Mutating a nanobody against a DUF1795 protein

The target is a DUF1795 domain-containing protein from Planctomycetota: MPAEYNNRGIRFQYPENWRVEEDDLWTGRHSVTVYSPEGAFWSVSVHPRDTDPHKLADAAVQAMRQEYDTLEVESSPVTIGNRQLIGYEMNFFHLDLICTAQVHCVRTEQGTYVFFAQGWDREFEKYAAVFQAMTTSCLSYVKKLSYWD

The starting nanobody, numbered sequentially along its chain, is: QVQLQESGGGLVQAGGSLRLSCAASGGTVSDYAMGWFRQAPGKEREFVAASSRSGKGTYYADSVRGRFTISRDNAKNTVYLEMNSLKPEDTAVYYCAAGDPIFFFVGSRSRYNFWGQGTQVTVSS

Folding the sequences together gives this model.
């Protein structure tokens, strides 16, 4: 049932009826986004290992505040497997609809990962477990350098 | 609804300059984040520059930072890409795009809903 993405050092499982887009971020980093049929989405990017995950999460929040005057932000750290992810949940208006977004960041041996999910409030609630499953799947493939490589 | 038309492309020698224009009709550029993307033969469409909807943010791909400048003229309903110190690797079809991506995703082409037809830029050695 689940489909798998595996390209350019990023690997995760996702619902097969969701759509995958590959892009480069404005920084030149590879970004992969998966869209629900209704337009909610989950995205992952990887930064150099020495990148501070707190600074990445804070930068995302500050950029959102610049664009959405009434942004409401709450600290929302999560534990996935044995990894502690820092992050925020954000509530705001986007295109005149109430939206929820989450950003979660973690430093790993393979890089500092940034996960971002967004949807209209009802779709976000509907798909929150799917977003967490995709993040869990992605991090499950993160491992130490192998002697066979 | 909004329609975008690029102009200003052409042939230029390395080290030269061009200014691309993106005229909007049927909509207002100040309602959108505006982006420039480019596609070289055999490559995927890649991000070049963006101006946020609020006008407070400008963003550039690392390959063009310091050489290209995005700007807006809301009175003319037009967005510009000023390209300086051009290199052969800048050769591509340049597309103007409008959407409303949030900051982190201004480089994600899937977040732009409206696209122009493109203008060719060719940089010769």
């Amino acid at each position: 049932m689940p489909a798998e993405y595996n390209n350019r050092g990023i690997r995760f499982q996702y619902p097969e009826n969701w759509r995958v887009e590959e892009d480069d971020l404005w920084t030149g980093r590879h970004s992969v986004t998966v869209y629900s049929p209704e337009g909610a989405f989950w995205s992952v990017s990887v930064h150099p290992r020495d990148t501070d995950p707190h600074k990445l999460a804070d930068a995302a929040v500050q950029a959102m505040r610049q664009e959405y005057d009434t942004l409401e932000v709450e600290s929302s750290p999560v534990t996935i497997g044995n990894r502690q992810l820092i992050g925020y949940e954000m509530n705001f208006f986007h295109l005149d609809l109430i939206c929820t977004a989450q950003v979660h960041c973690v430093r790993t041996e393979q890089g500092t990962y940034v996960f971002f999910a967004q949807g209209w409030d009802r779709e976000f609630e509907k798909y929150a477990a799917v977003f967490q499953a995709m993040t869990t799947s992605c991090l499950s493939y993160v491992k130490k350098l192998s002697y066979w490589d | 609804q909004v329609q975008l038309q690029e102009s200003g492309g052409g042939l230029v020698q390395a080290g030269g300059s061009l200014r691309l224009s993106c005229a909007a009709s049927g909509g207002t550029v100040s309602d959108y984040a505006m982006g420039w993307f480019r596609q070289a033969p055999g490559k995927e469409r890649e991000f070049v520059a963006a101006s946020s909807r609020s006008g407070k943010g400008t963003y550039y791909a690392d390959s063009v930072r310091g050489r290209f400048t995005i700007s807006r003229d809301n009175a003319k309903n037009t967005v510009y890409l000023e390209m300086n110190s051009l290199k052969p690797e800048d050769t591509a079809v340049y597309y103007c795009a409008a959407g409303d991506p949030i900051f982190f995703f201004v480089g994600s082409r899937s977040r732009y809903n409206f696209w122009g037809q493109g203008t060719q830029v060719t940089v010769s050695s």

All structures and binding effects here are computed rather than measured, and only experiments could confirm them.

Is G57S predicted to undermine what the starting design already does well?

Result: No, it keeps pace. Glycine and serine at this CDR2 position both only graze target Q66, and small gains and losses of contact elsewhere appear to cancel. The starting design remains the running best.

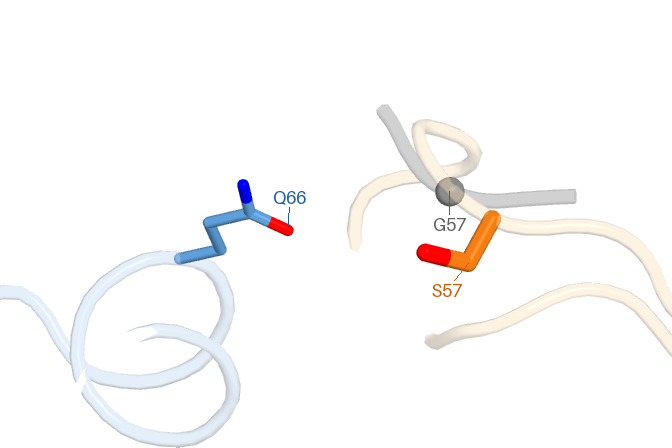
G57S beside target Q66, with the old side chain gray, the new one orange and target residues blue. Throughout, dashed lines are the polar contacts of just the one model drawn; some don't hold up in repeat predictions, and the text doesn't count them.

Does R109S improve or worsen modelled binding?

Result: It worsens it. In CDR3, R109 holds target D23 through a salt bridge and a backbone hydrogen bond. The variant cannot be placed reliably on the target, but losing the positive charge is a plausible cause.

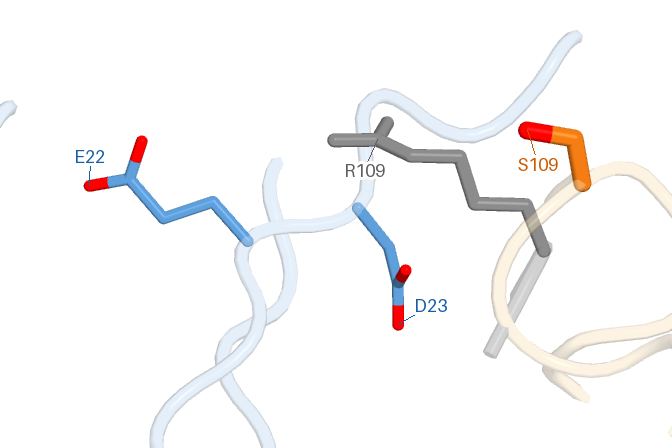
R109S with target E22 and D23.

Can the S110Y variant be expected to out-bind the running best?

Result: No, it falls short. The small CDR3 serine rests against target E21 and hydrogen-bonds to target Y35. Tyrosine may be too bulky here, though there is no dependable structure to show it.

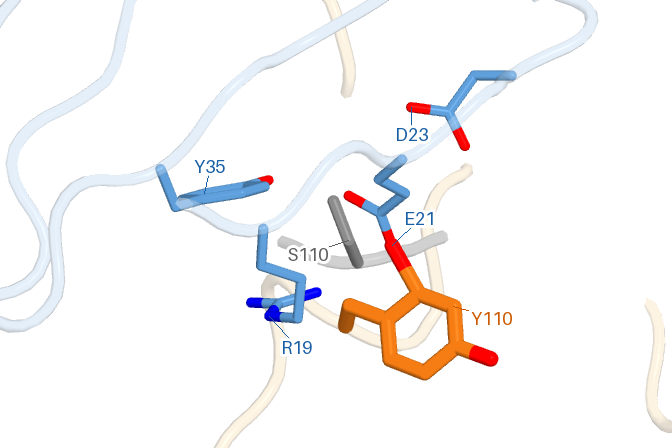
S110Y with target R19, E21, D23 and Y35.

In which direction does D100P shift predicted affinity?

Result: Downward. D100 in CDR3 lies against target H94. Proline removes a carboxylate suited to histidine and restricts the backbone. Either could matter, as the variant's placement is uncertain.

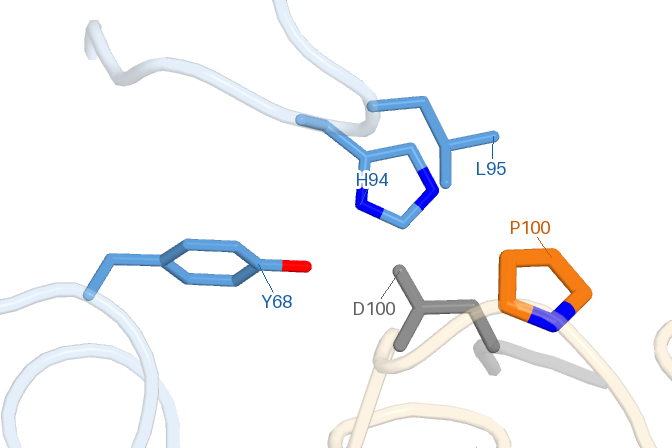
D100P laid onto the earlier pose, with target Y68, H94 and L95.

Does R109L undermine the running best's predicted binding?

Result: Yes, it does. No clear binding mode emerges, but leucine cannot form the salt bridge to target D23. Since polar and hydrophobic replacements both lose, arginine's charge or reach probably matters.

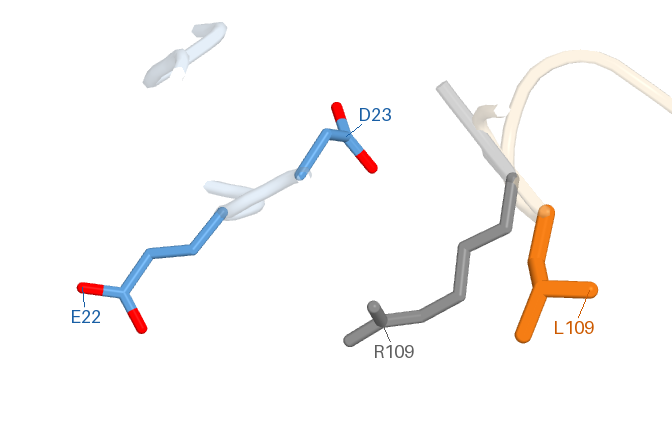
R109L with target E22 and D23.

Do A33S, G57S and R111M together improve or worsen computed binding?

Result: They improve it. In CDR3, M111 gives up arginine's hydrogen bonds to target T33 and Y35 but stays against target F41, a natural partner for methionine. Binder S57 now hydrogen-bonds to target Q66, and binder S108 to the backbone of target D24, while S33 in CDR1 makes no lasting contact. No single mutation can be credited, and all three enter the running best.

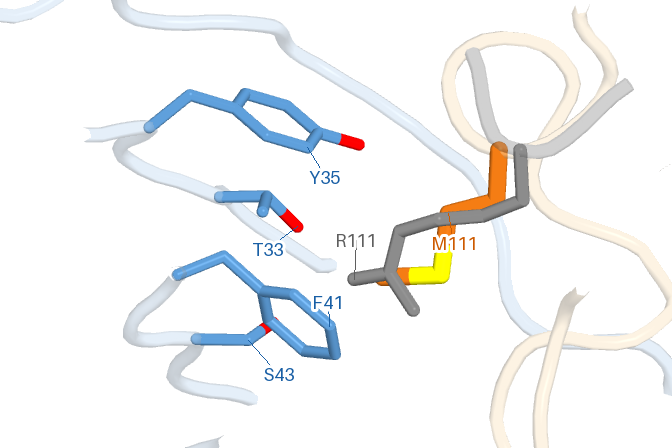
R111M with target T33, Y35, F41 and S43.

Is a variant with S52R, F103M and V106K predicted to out-bind the running best?

Result: No, it falls far short. In the running best, S52 in CDR2 hydrogen-bonds to target E67, while F103 and V106 in CDR3 touch target A63 and W26, respectively. Long, charged side chains may fit poorly at 52 and 106, but without a trustworthy structure or separate tests the blame cannot be divided.

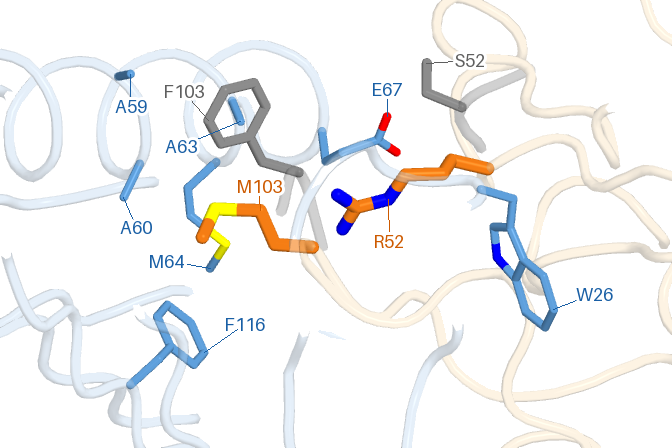
F103M and S52R with target residues including W26, A63, M64 and E67.

Which way does M111I move predicted affinity?

Result: Sharply downward. Methionine, like arginine before it, reaches target F41 with a long, flexible chain. Isoleucine is shorter and branches near the backbone, so shape may be the problem, although the variant's pose is unresolved.

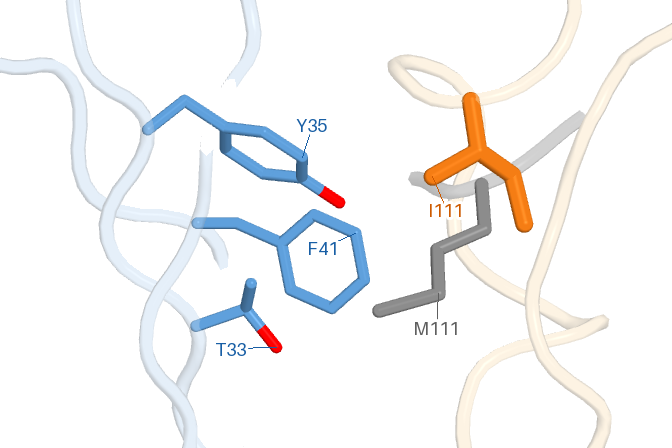
M111I with target T33, Y35 and F41.

Is F103P expected to undermine the running best's hold on the target?

Result: No, it builds on it. Where phenylalanine meets target A63, proline nestles against target A63, M64, E67 and Y68. Its compact ring may shape CDR3 to fit this largely helical patch. Elsewhere, framework E44 gains a salt bridge to target R8, and binder F104 and M111 reach target F116 and Y35, although two CDR2 hydrogen bonds and the contact with target H94 lapse. F103P is carried forward.

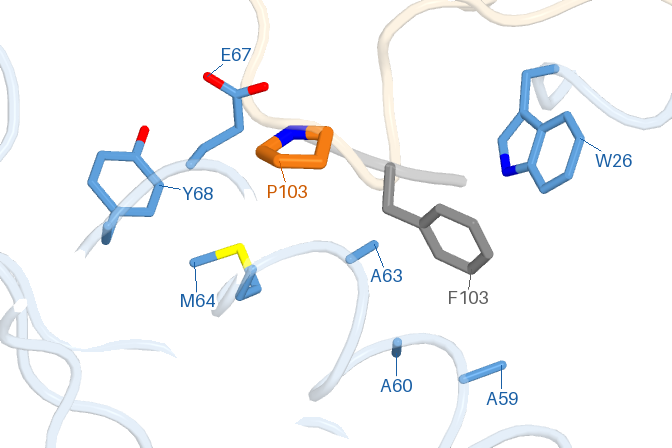
F103P with target residues including A63, M64, E67 and Y68.

Does P103K improve or worsen predicted binding?

Result: It worsens it. The nanobody adopts a different pose, with lysine forming a salt bridge to target E21, touching target D23 and hydrogen-bonding to target T33. These polar contacts apparently do not repay the loss of proline's fit against the helix.

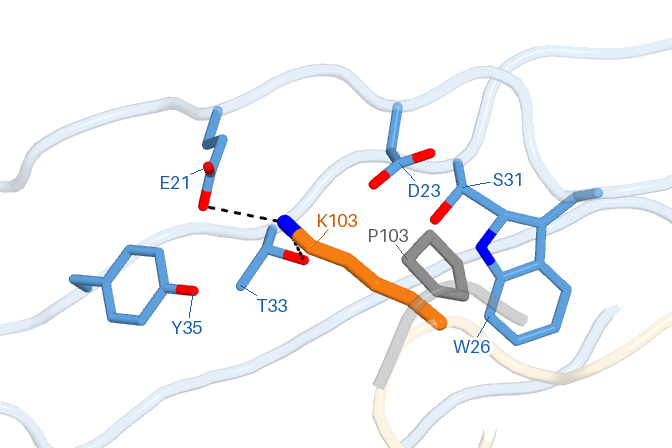
P103K with target E21, D23 and T33, the old binder laid onto the new pose.

Can the Y59W variant out-bind the running best in the predictions?

Result: Yes, it can. Both aromatic residues at this CDR2 position lie against target W26, and tryptophan's broader ring may cover it better. Binder S57 also regains its hydrogen bond to target Q66, and binder D100 its contact with target H94, while binder F104 leaves target A60. Y59W is kept.

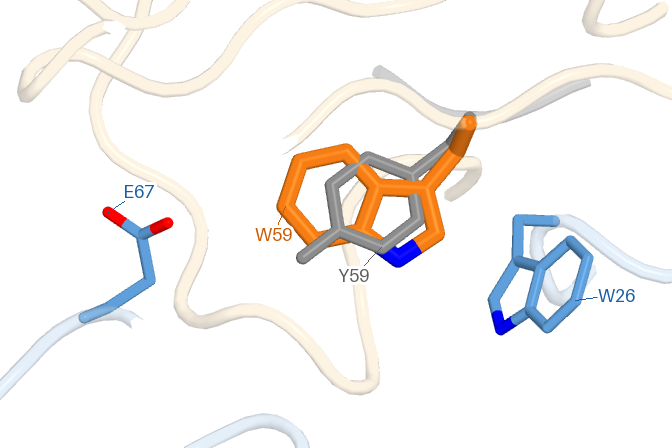
Y59W with target W26 and E67.

In which direction do R53L, W59F and S110A shift computed affinity?

Result: Steeply downward. The pose shifts, and binder F59 fails to keep tryptophan's contact with target W26. Binder A110 touches target E21 and Y35 but lacks serine's hydrogen bonds to target D23 and Y35. L53 in CDR2, like the arginine it replaces, only brushes the target. The losses at 59 and 110 are plausible causes, but neither is isolated.

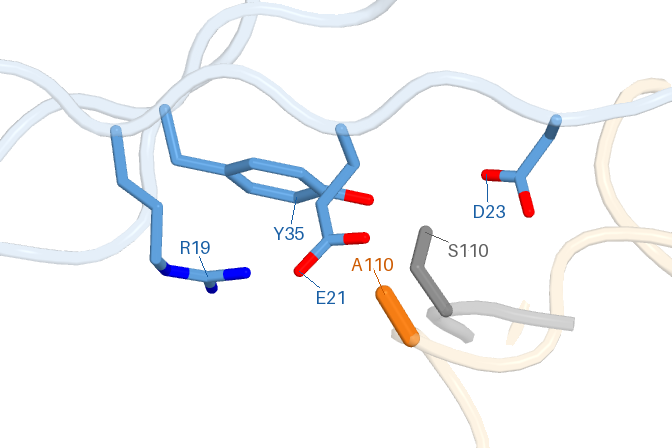
S110A with target R19, E21, D23 and Y35.

Do S52T, F104W and V106R undermine modelled binding?

Result: Yes, severely. The nanobody settles differently, and its T52 lacks serine's hydrogen bond to target E67. In CDR3, W104 trades target L25 and V114 for F41, while R106 trades target W26 for a salt bridge with D23. The new contacts seem a poor exchange, whichever mutation drives the move.

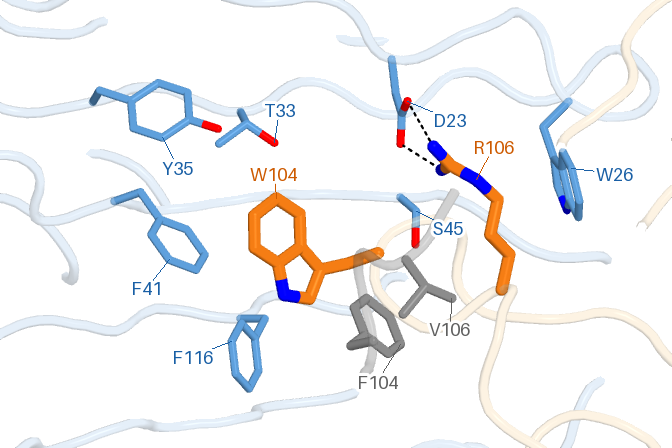
F104W and V106R with target residues including D23, W26, F41 and F116.

Does P103V improve or worsen expected binding?

Result: It greatly worsens it. Proline sits against target A63, M64 and E67, whereas the valine variant finds no convincing pose. As valine is also small and nonpolar, proline's advantage probably lies in its ring and backbone constraint.

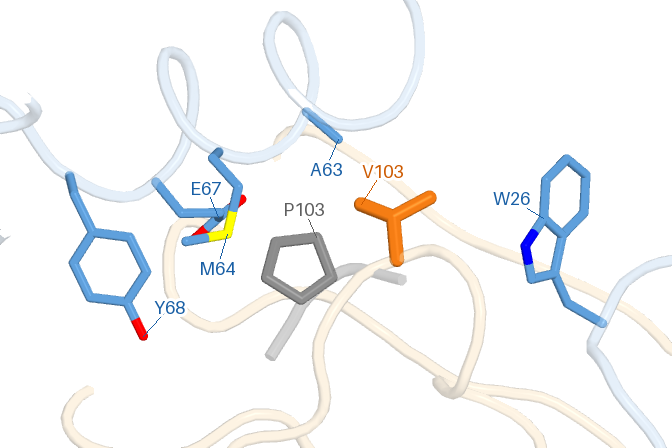
P103V with target W26, A63, M64, E67 and Y68.

Is the I102P variant predicted to out-bind the running best?

Result: Yes, by a wide margin. Isoleucine at this CDR3 position touches target M64, F116 and Q118, while proline rests on target F41. Target E67 regains a backbone hydrogen bond with binder S54 and loses a hydrogen bond with binder S57. These contacts do not explain so large a gain, but adjacent prolines may hold the loop in a favorable shape. I102P joins the running best.

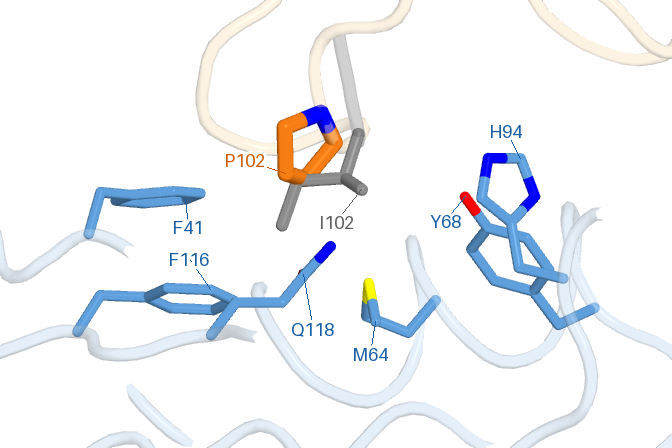
I102P with target residues including F41, M64, F116 and Q118.

Which way do F105L, G107F and S108R, all in CDR3, move predicted affinity?

Result: Far downward. Binder F105 sits among target L25, F41, S43 and F116, whereas leucine only skims the two rings. Binder F107 reaches target W26, but binder W59 loses it, and binder F104 slips from target L25 and V114 toward A60 and M64. Binder R108 gains a salt bridge to target D23 and new hydrogen bonds, but loses serine's bonds to the backbone of target D24. Disrupted hydrophobic packing may outweigh the gains, though the mutations' effects cannot be separated.

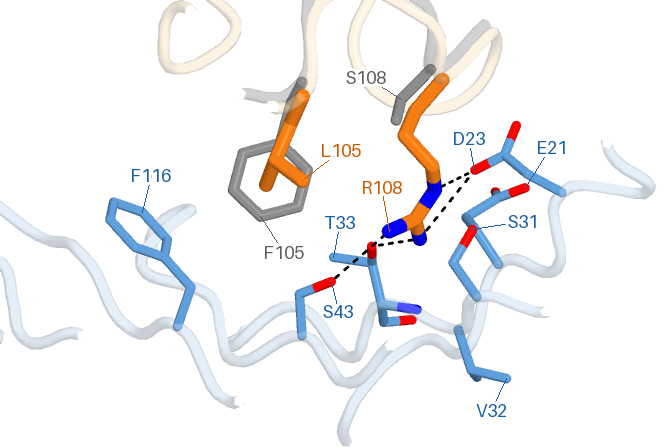
S108R and F105L with target residues including D23, S31, T33, S43 and F116.

The best design overall carries A33S, G57S, Y59W, I102P, F103P and R111M, and is predicted to bind far better than the start, with a confidently modelled interface: QVQLQESGGGLVQAGGSLRLSCAASGGTVSDYSMGWFRQAPGKEREFVAASSRSGKSTWYADSVRGRFTISRDNAKNTVYLEMNSLKPEDTAVYYCAAGDPPPFFVGSRSMYNFWGQGTQVTVSS

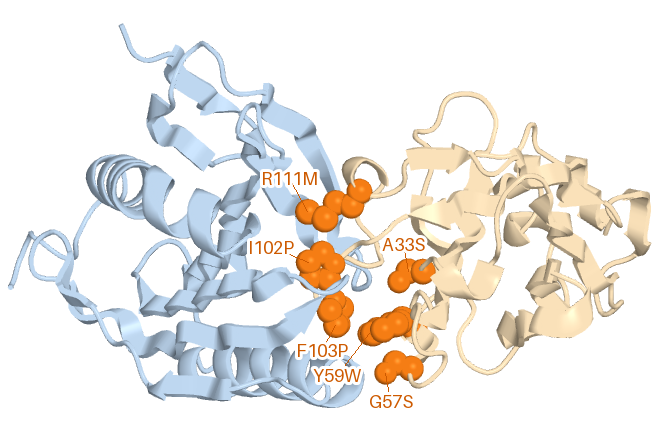
The final complex, with the target pale blue, the binder pale orange and side chains that differ from the start as orange spheres.

Against this target, the predictions favor a CDR3 with a constrained, hydrophobic center. Prolines at binder positions 102 and 103 meet target F41 and the helix bearing A63, M64 and E67. Phenylalanines at 104 and 105 cover target L25, F41, V114 and F116, and a flexible methionine at 111 lies against target Y35 and F41. Target W26 is best served by tryptophan at binder position 59, alongside F47 and V106.

Around this center, the predictions favor keeping the binder's polar contacts: S52 and S54 for target E67, D100 for target H94, and small serines at 108 and 110 flanking R109 along the acidic target stretch from E21 to D24. They disfavor an uncharged residue at 109, tyrosine at 110, isoleucine at 111, proline at 100, and lysine or valine at 103, as well as new salt bridges that come at the cost of hydrophobic packing.